# An antibody against a nuclear transport factor 2 family protein

The target is a nuclear transport factor 2 family protein from Spartinivicinus, possibly a single domain of it. Its site is mostly helical, and the binder is an antibody Fv, numbered sequentially along each chain. All structures and binding outcomes here come from computation, not measurement.

Target: MPAVNYEEILTTFKARYLSLNSHNLNQLSIMYTDNVVFIDPVNKFTNVASLQNYFEALYQNLTSCTFKFEEETYINPQGVATIPWQLTYSHLKLNGNQPIQLNGISLVKFLENGKAFYHQDYFDLGSMLYEHIPVLGYLVKKLKHNI

Starting design: VH: DVQLQESGPSLVKPSQTLSLTCSVTGDSITSDLWSWIRKFPGNRLEYMGYVDYSGKSYYNPSLKSRISITRDTSKNQYYLDLNSVTTEDTATYYCANDDPDYWGQGTLVTVSA VL: DIVLTQSPATLSVTPGNSVSLSCRASQSIELNFHWYQQKSHESPRLLIKYAKFRSSGIPSRFRGRGRGTRFRLSINSVETEDFGMYFCQQLFQQPYTFGGGTKLEIK

The light chain faces the target's Glu7 to Ser19, while the heavy chain reaches Arg16 and the stretch from Asn26 to Ile30.

## The loops over the target helices

Trial 1 combines heavy p.Leu33Phe with light p.Phe92Met and gives a better predicted binder. Heavy Leu33 rests on the target's Ile30, whereas the broader ring also reaches Asn26. Light Met92 covers the target's Leu18 and Ser19, as phenylalanine does. Either swap could be responsible, and both enter the running best.

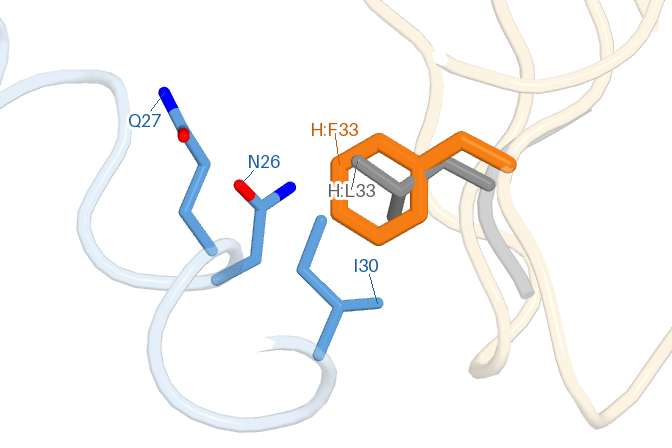
Heavy p.Leu33Phe near target Asn26, Gln27 and Ile30, with the old side chain gray, the new one orange and the target blue. Here and below, any dashes link polar atoms that lie close in one sampled model; the text counts only contacts that most of the models share.

Trial 2, heavy p.Tyr53His with light p.Tyr50Phe and p.Phe53Thr, is a large predicted loss. In the running best, heavy Tyr53 lies against the target's Asn26 and Ser29 and hydrogen-bonds to Gln52. Light Tyr50 covers target Thr12 and Ala15, and light Phe53 covers Glu7, Glu8 and Thr11. The variant cannot be placed reliably, so its contacts are unknown.

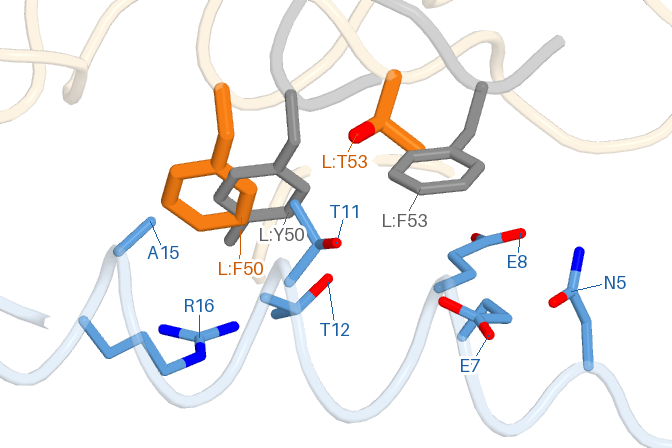
Light p.Tyr50Phe and p.Phe53Thr near target Glu7, Glu8, Thr11, Thr12 and Ala15.

In trial 3, heavy p.Tyr53Phe with light p.Tyr50Gln and p.Leu91Ser makes a much poorer predicted binder. Heavy 53 loses its hydrogen-bonding hydroxyl, light 50 its ring, and light 91 a leucine that only grazes the target's Ser19. Again no dependable pose emerges to show which matters.

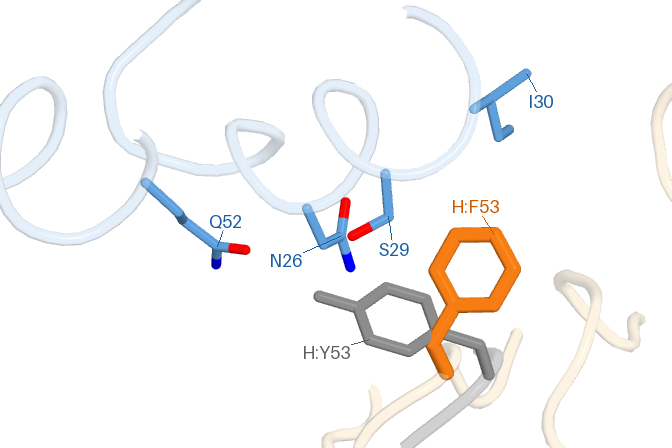
Heavy p.Tyr53Phe near target Asn26, Ser29, Ile30 and Gln52.

Trial 4 makes one swap, heavy p.Asp98Phe, and predicted affinity is higher. The aspartate forms a salt bridge with the target's Arg16 and touches Ile30; the phenylalanine lies against Gln27 and Ile30. Nearby, heavy Tyr53 reaches Ile30 and trades its hydrogen bond with Gln52 for one with Lys115, while heavy Tyr58 bonds to Asn26. Burying this surface probably repays the lost salt bridge, and the swap is kept.

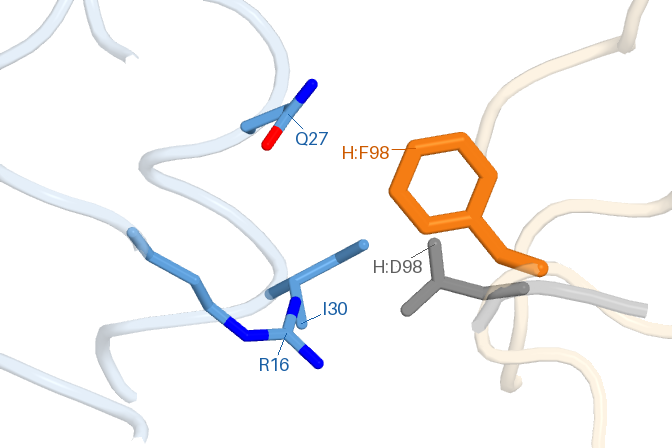
Heavy p.Asp98Phe near target Arg16, Gln27 and Ile30.

Trial 5, light p.Leu91Thr with p.Tyr96Ser, is predicted to be harmless. Light 91 still only brushes the target's Ser19, and light 96 loses its hydrogen bond to Gln27. That bond seems dispensable, perhaps because water can replace it. The running best stays.

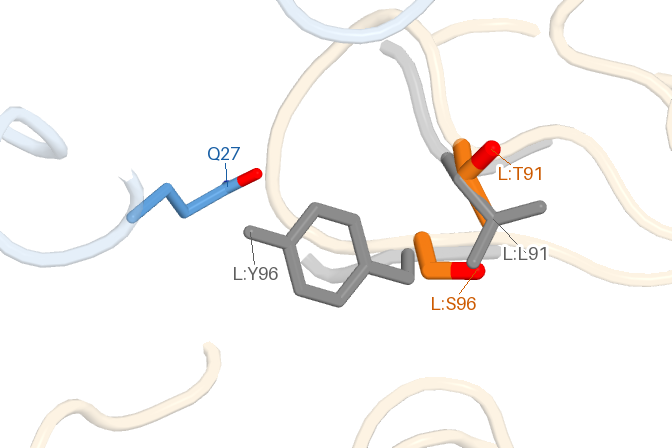
Light p.Leu91Thr and p.Tyr96Ser near target Gln27.

## The heavy chain around the target's Asn26 and Ser29

Trial 6 brings heavy p.Tyr50Asn and p.Asp52Ser together with light p.Leu91Glu, and predicted affinity is far lower. Heavy Tyr50 and Asp52 both hydrogen-bond to the target's Asn26, and neither shorter replacement does. Heavy Tyr58 loses its bond there too, and heavy Tyr53 leaves Ile30 and Lys115. Dismantling this network is the likely cause, although the new charge at light 91, still at the fringe of Ser19, may contribute.

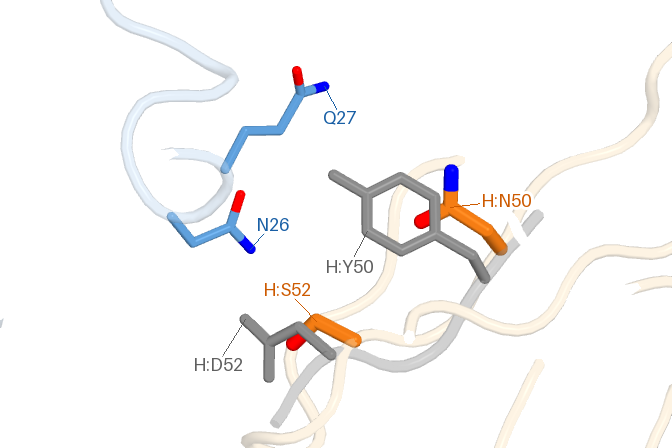
Heavy p.Asp52Ser and p.Tyr50Asn near target Asn26 and Gln27.

Trial 7, heavy p.Tyr53Lys and p.Pro100Leu with light p.Tyr96Trp, is a predicted gain. Heavy Lys53 stays against the target's Ser29 and bonds to its backbone, but gives up Ile30 and brings a like charge near Lys115. Heavy 100 has no lasting contact before or after, light 96 loses its bond to Gln27, and heavy Tyr58 leaves Asn26. These contacts do not readily explain the gain. All three swaps join the running best.

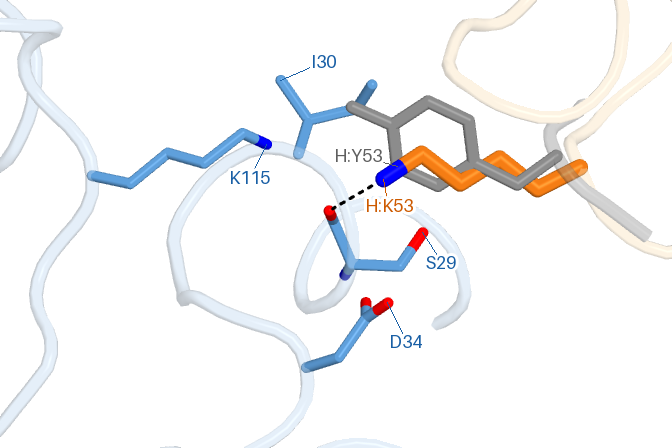
Heavy p.Tyr53Lys near target Ser29, Ile30, Asp34 and Lys115.

With heavy p.Phe33His and p.Lys56Asp plus light p.Ile29Val, trial 8 leaves predicted affinity about level. Heavy His33 keeps the target's Asn26 and Ile30, loses Gln27 and adds a hydrogen bond to the Asn26 backbone. Heavy Lys53 gains a salt bridge with target Asp34, while the other swapped positions stay clear of the target. Polar gains may offset lost packing, and nothing is carried forward.

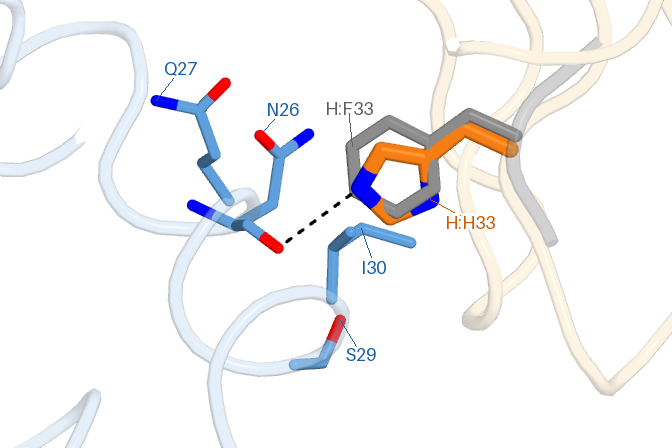
Heavy p.Phe33His near target Asn26, Gln27, Ser29 and Ile30.

## The light chain along the target's Glu7 to Arg16

Trial 9, heavy p.Tyr50Thr with light p.Lys49Arg and p.Phe53His, is predicted to be very harmful. Light Arg49 preserves the salt bridge to the target's Glu8. However, heavy Thr50 no longer reaches Asn26, and light His53 touches Thr11 without covering Glu7 and Glu8. Either loss could account for the result.

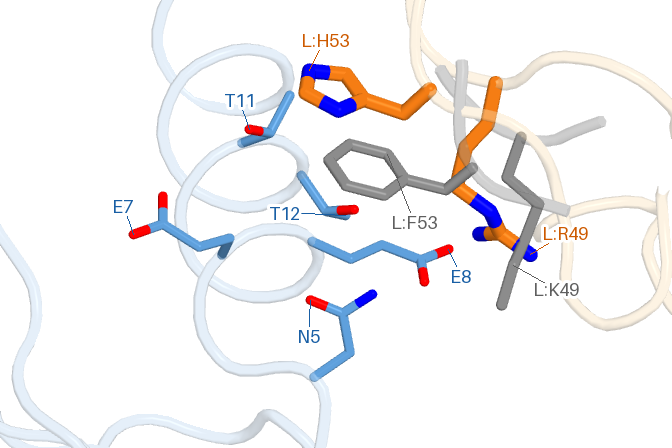
Light p.Phe53His and p.Lys49Arg near target Glu7, Glu8 and Thr11.

For trial 10, heavy p.Tyr50Asp with light p.Tyr50Leu and p.Phe53Asp, predicted affinity is much lower. The rings that meet the target's Asn26, Thr12 and Thr11 are all gone, and no trustworthy pose is found. In the earlier pose, light Asp53 would sit beside target Glu7 and Glu8, so repulsion is a plausible contributor.

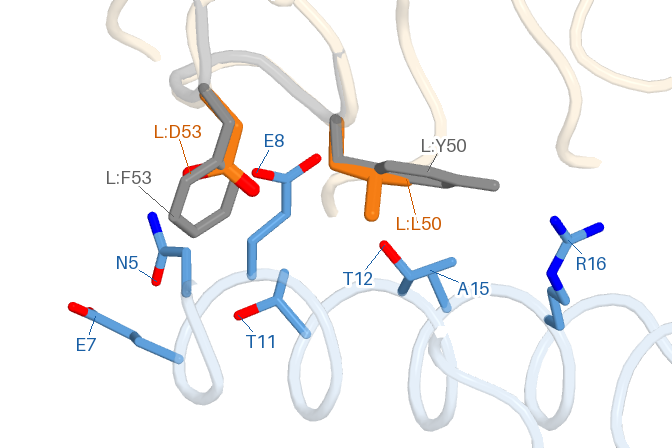
Light p.Phe53Asp and p.Tyr50Leu, laid onto the earlier design's pose, near target Glu7, Glu8, Thr11, Thr12 and Ala15.

Trial 11, light p.Tyr50Trp, is predicted to be neutral. Like tyrosine, tryptophan covers the target's Thr12 and Ala15, and it also touches Arg16 and hydrogen-bonds to Thr12. Extra contacts need not bring a predicted gain, and tyrosine stays.

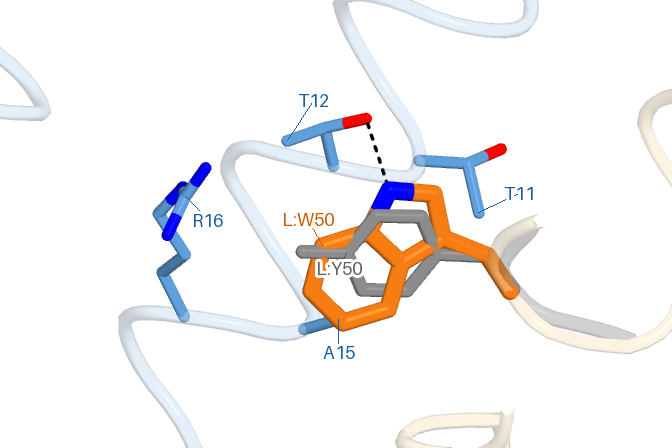
Light p.Tyr50Trp near target Thr11, Thr12, Ala15 and Arg16.

Trial 12, light p.Tyr50Gln, gives a comparable predicted binder and is not kept. Glutamine leaves the target's Ala15, lies against Thr11 and Thr12, and bonds to Thr12. A ring therefore seems optional here. This suggests that the same swap does not alone explain trial 3, though the running best has since changed.

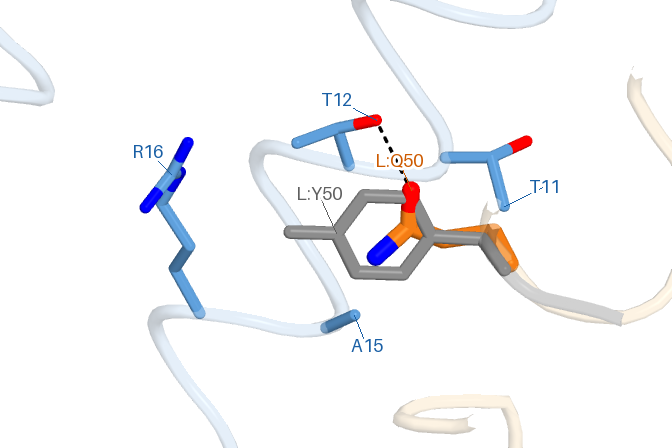
Light p.Tyr50Gln near target Thr11, Thr12, Ala15 and Arg16.

## Both sides of the interface

Trial 13, heavy p.Phe33Tyr, is a predicted loss. Tyrosine keeps the target's Asn26 and Ile30 and adds hydrogen bonds to Ser29 and the Asn26 backbone. It loses Gln27, and heavy Lys53 no longer packs against Ser29. Since histidine also loses Gln27 without evident cost in trial 8, crowding by the longer side chain is the likelier reason.

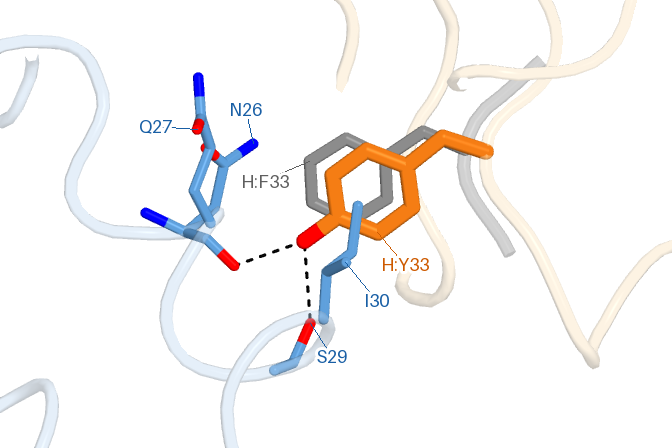
Heavy p.Phe33Tyr near target Asn26, Gln27, Ser29 and Ile30.

In trial 14, heavy p.Asp52Arg yields a poorer predicted binder. Arginine still touches the target's Asn26 but lacks the aspartate's hydrogen bond. A carboxylate can accept a bond from the asparagine amide, whereas arginine's side chain only donates. Together with trial 6, this suggests that the bond matters.

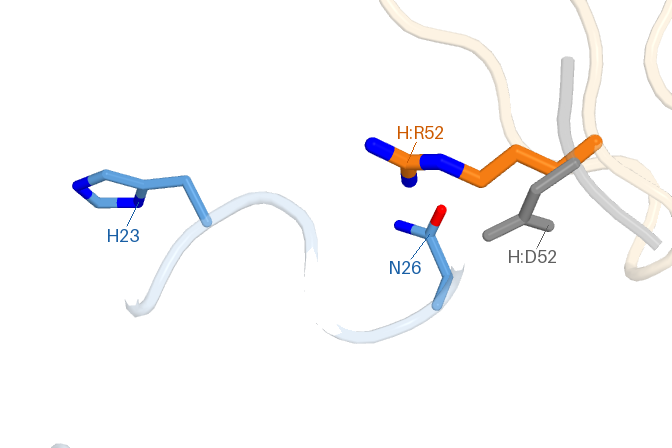
Heavy p.Asp52Arg near target His23 and Asn26.

Trial 15 pairs heavy p.Asp32Thr with light p.Phe53Gly, and predicted affinity is lower. Heavy 32 only skims the target's Ile30 in either form, while glycine at light 53 abandons Glu7, Glu8 and Thr11. The missing ring is the more probable cause, and a new salt bridge from heavy Lys53 to target Asp34 does not make up the difference.

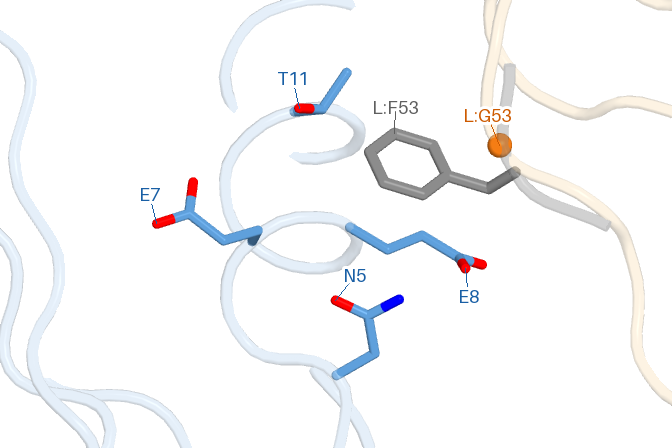
Light p.Phe53Gly near target Asn5, Glu7, Glu8 and Thr11.

Trial 16, light p.Tyr50His with p.Phe53Tyr, brings neither a predicted gain nor a loss. Light His50 gives up the target's Ala15 but touches and bonds to Thr12. Light Tyr53 preserves the packing on Glu7, Glu8 and Thr11 and adds a bond to Thr11. Keeping that coverage is apparently enough, and the running best stands.

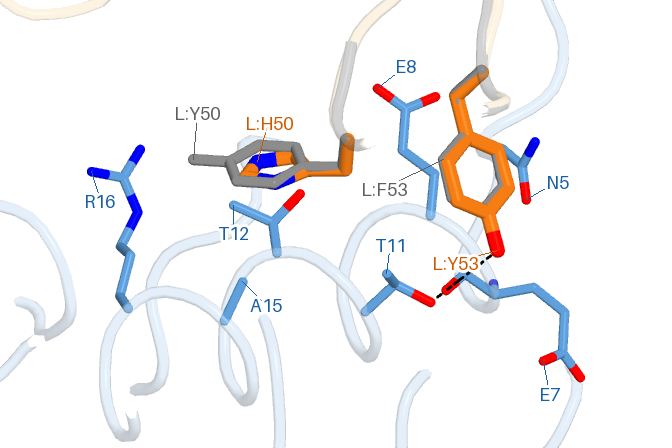
Light p.Phe53Tyr and p.Tyr50His near target Glu7, Glu8, Thr11, Thr12 and Ala15.

Trial 17, heavy p.Ser57Ala with light p.Ile29Val and p.Trp96Ser, is predicted to be harmless and is not kept. None of these positions holds the target before or after, and heavy Tyr58 regains its bond to target Asn26. The tryptophan from trial 7 thus appears inessential.

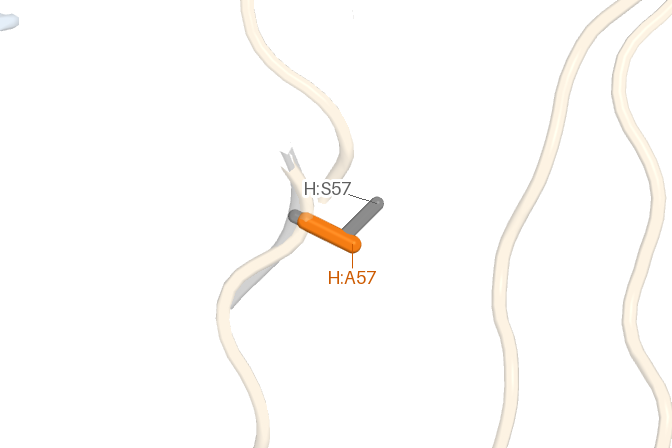
Heavy p.Ser57Ala, with no target residue near enough to draw.

## What the target wants

The best design is that of trial 7, a far better predicted binder than the start, with a confidently modelled interface. It carries heavy p.Leu33Phe, p.Tyr53Lys, p.Asp98Phe and p.Pro100Leu, and light p.Phe92Met and p.Tyr96Trp.

Final design: VH: DVQLQESGPSLVKPSQTLSLTCSVTGDSITSDFWSWIRKFPGNRLEYMGYVDKSGKSYYNPSLKSRISITRDTSKNQYYLDLNSVTTEDTATYYCANFDLDYWGQGTLVTVSA VL: DIVLTQSPATLSVTPGNSVSLSCRASQSIELNFHWYQQKSHESPRLLIKYAKFRSSGIPSRFRGRGRGTRFRLSINSVETEDFGMYFCQQLMQQPWTFGGGTKLEIK

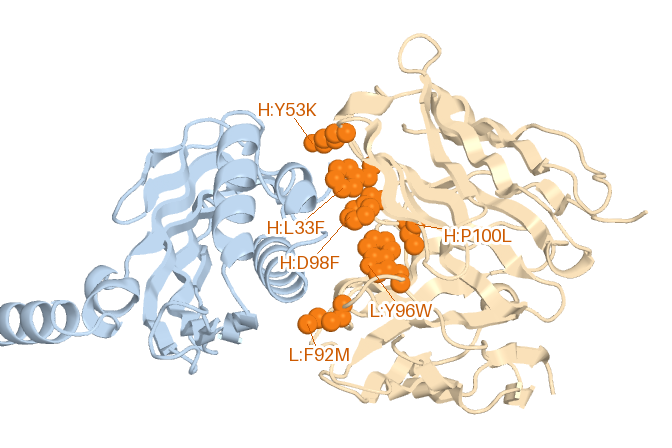
The final complex, with the target pale blue, the binder pale orange and side chains that differ from the start as orange spheres.

On the heavy chain, the predictions favor Tyr50 and Asp52 as hydrogen-bond partners for the target's Asn26, and phenylalanines at 33 and 98 over its Asn26 to Ile30 stretch. Heavy 98 has the only gain traced to a single swap. Heavy Lys53 fits against target Ser29, though its own contribution is unresolved.

On the light chain, they favor phenylalanine or tyrosine at 53, across the target's Glu7, Glu8 and Thr11. Light 50 accepts several side chains that touch Thr12, and light 96 seems permissive. The best design also retains salt bridges from light Lys49, light Lys52 and heavy Asp99 to target Glu8, Glu7 and Arg16 respectively, though no trial removes these charges.

The predictions argue against tyrosine at heavy 33 and arginine at heavy 52. They also discourage shortening heavy Tyr50 or putting a small or acidic residue at light 53, although those swaps appear only in combination with others.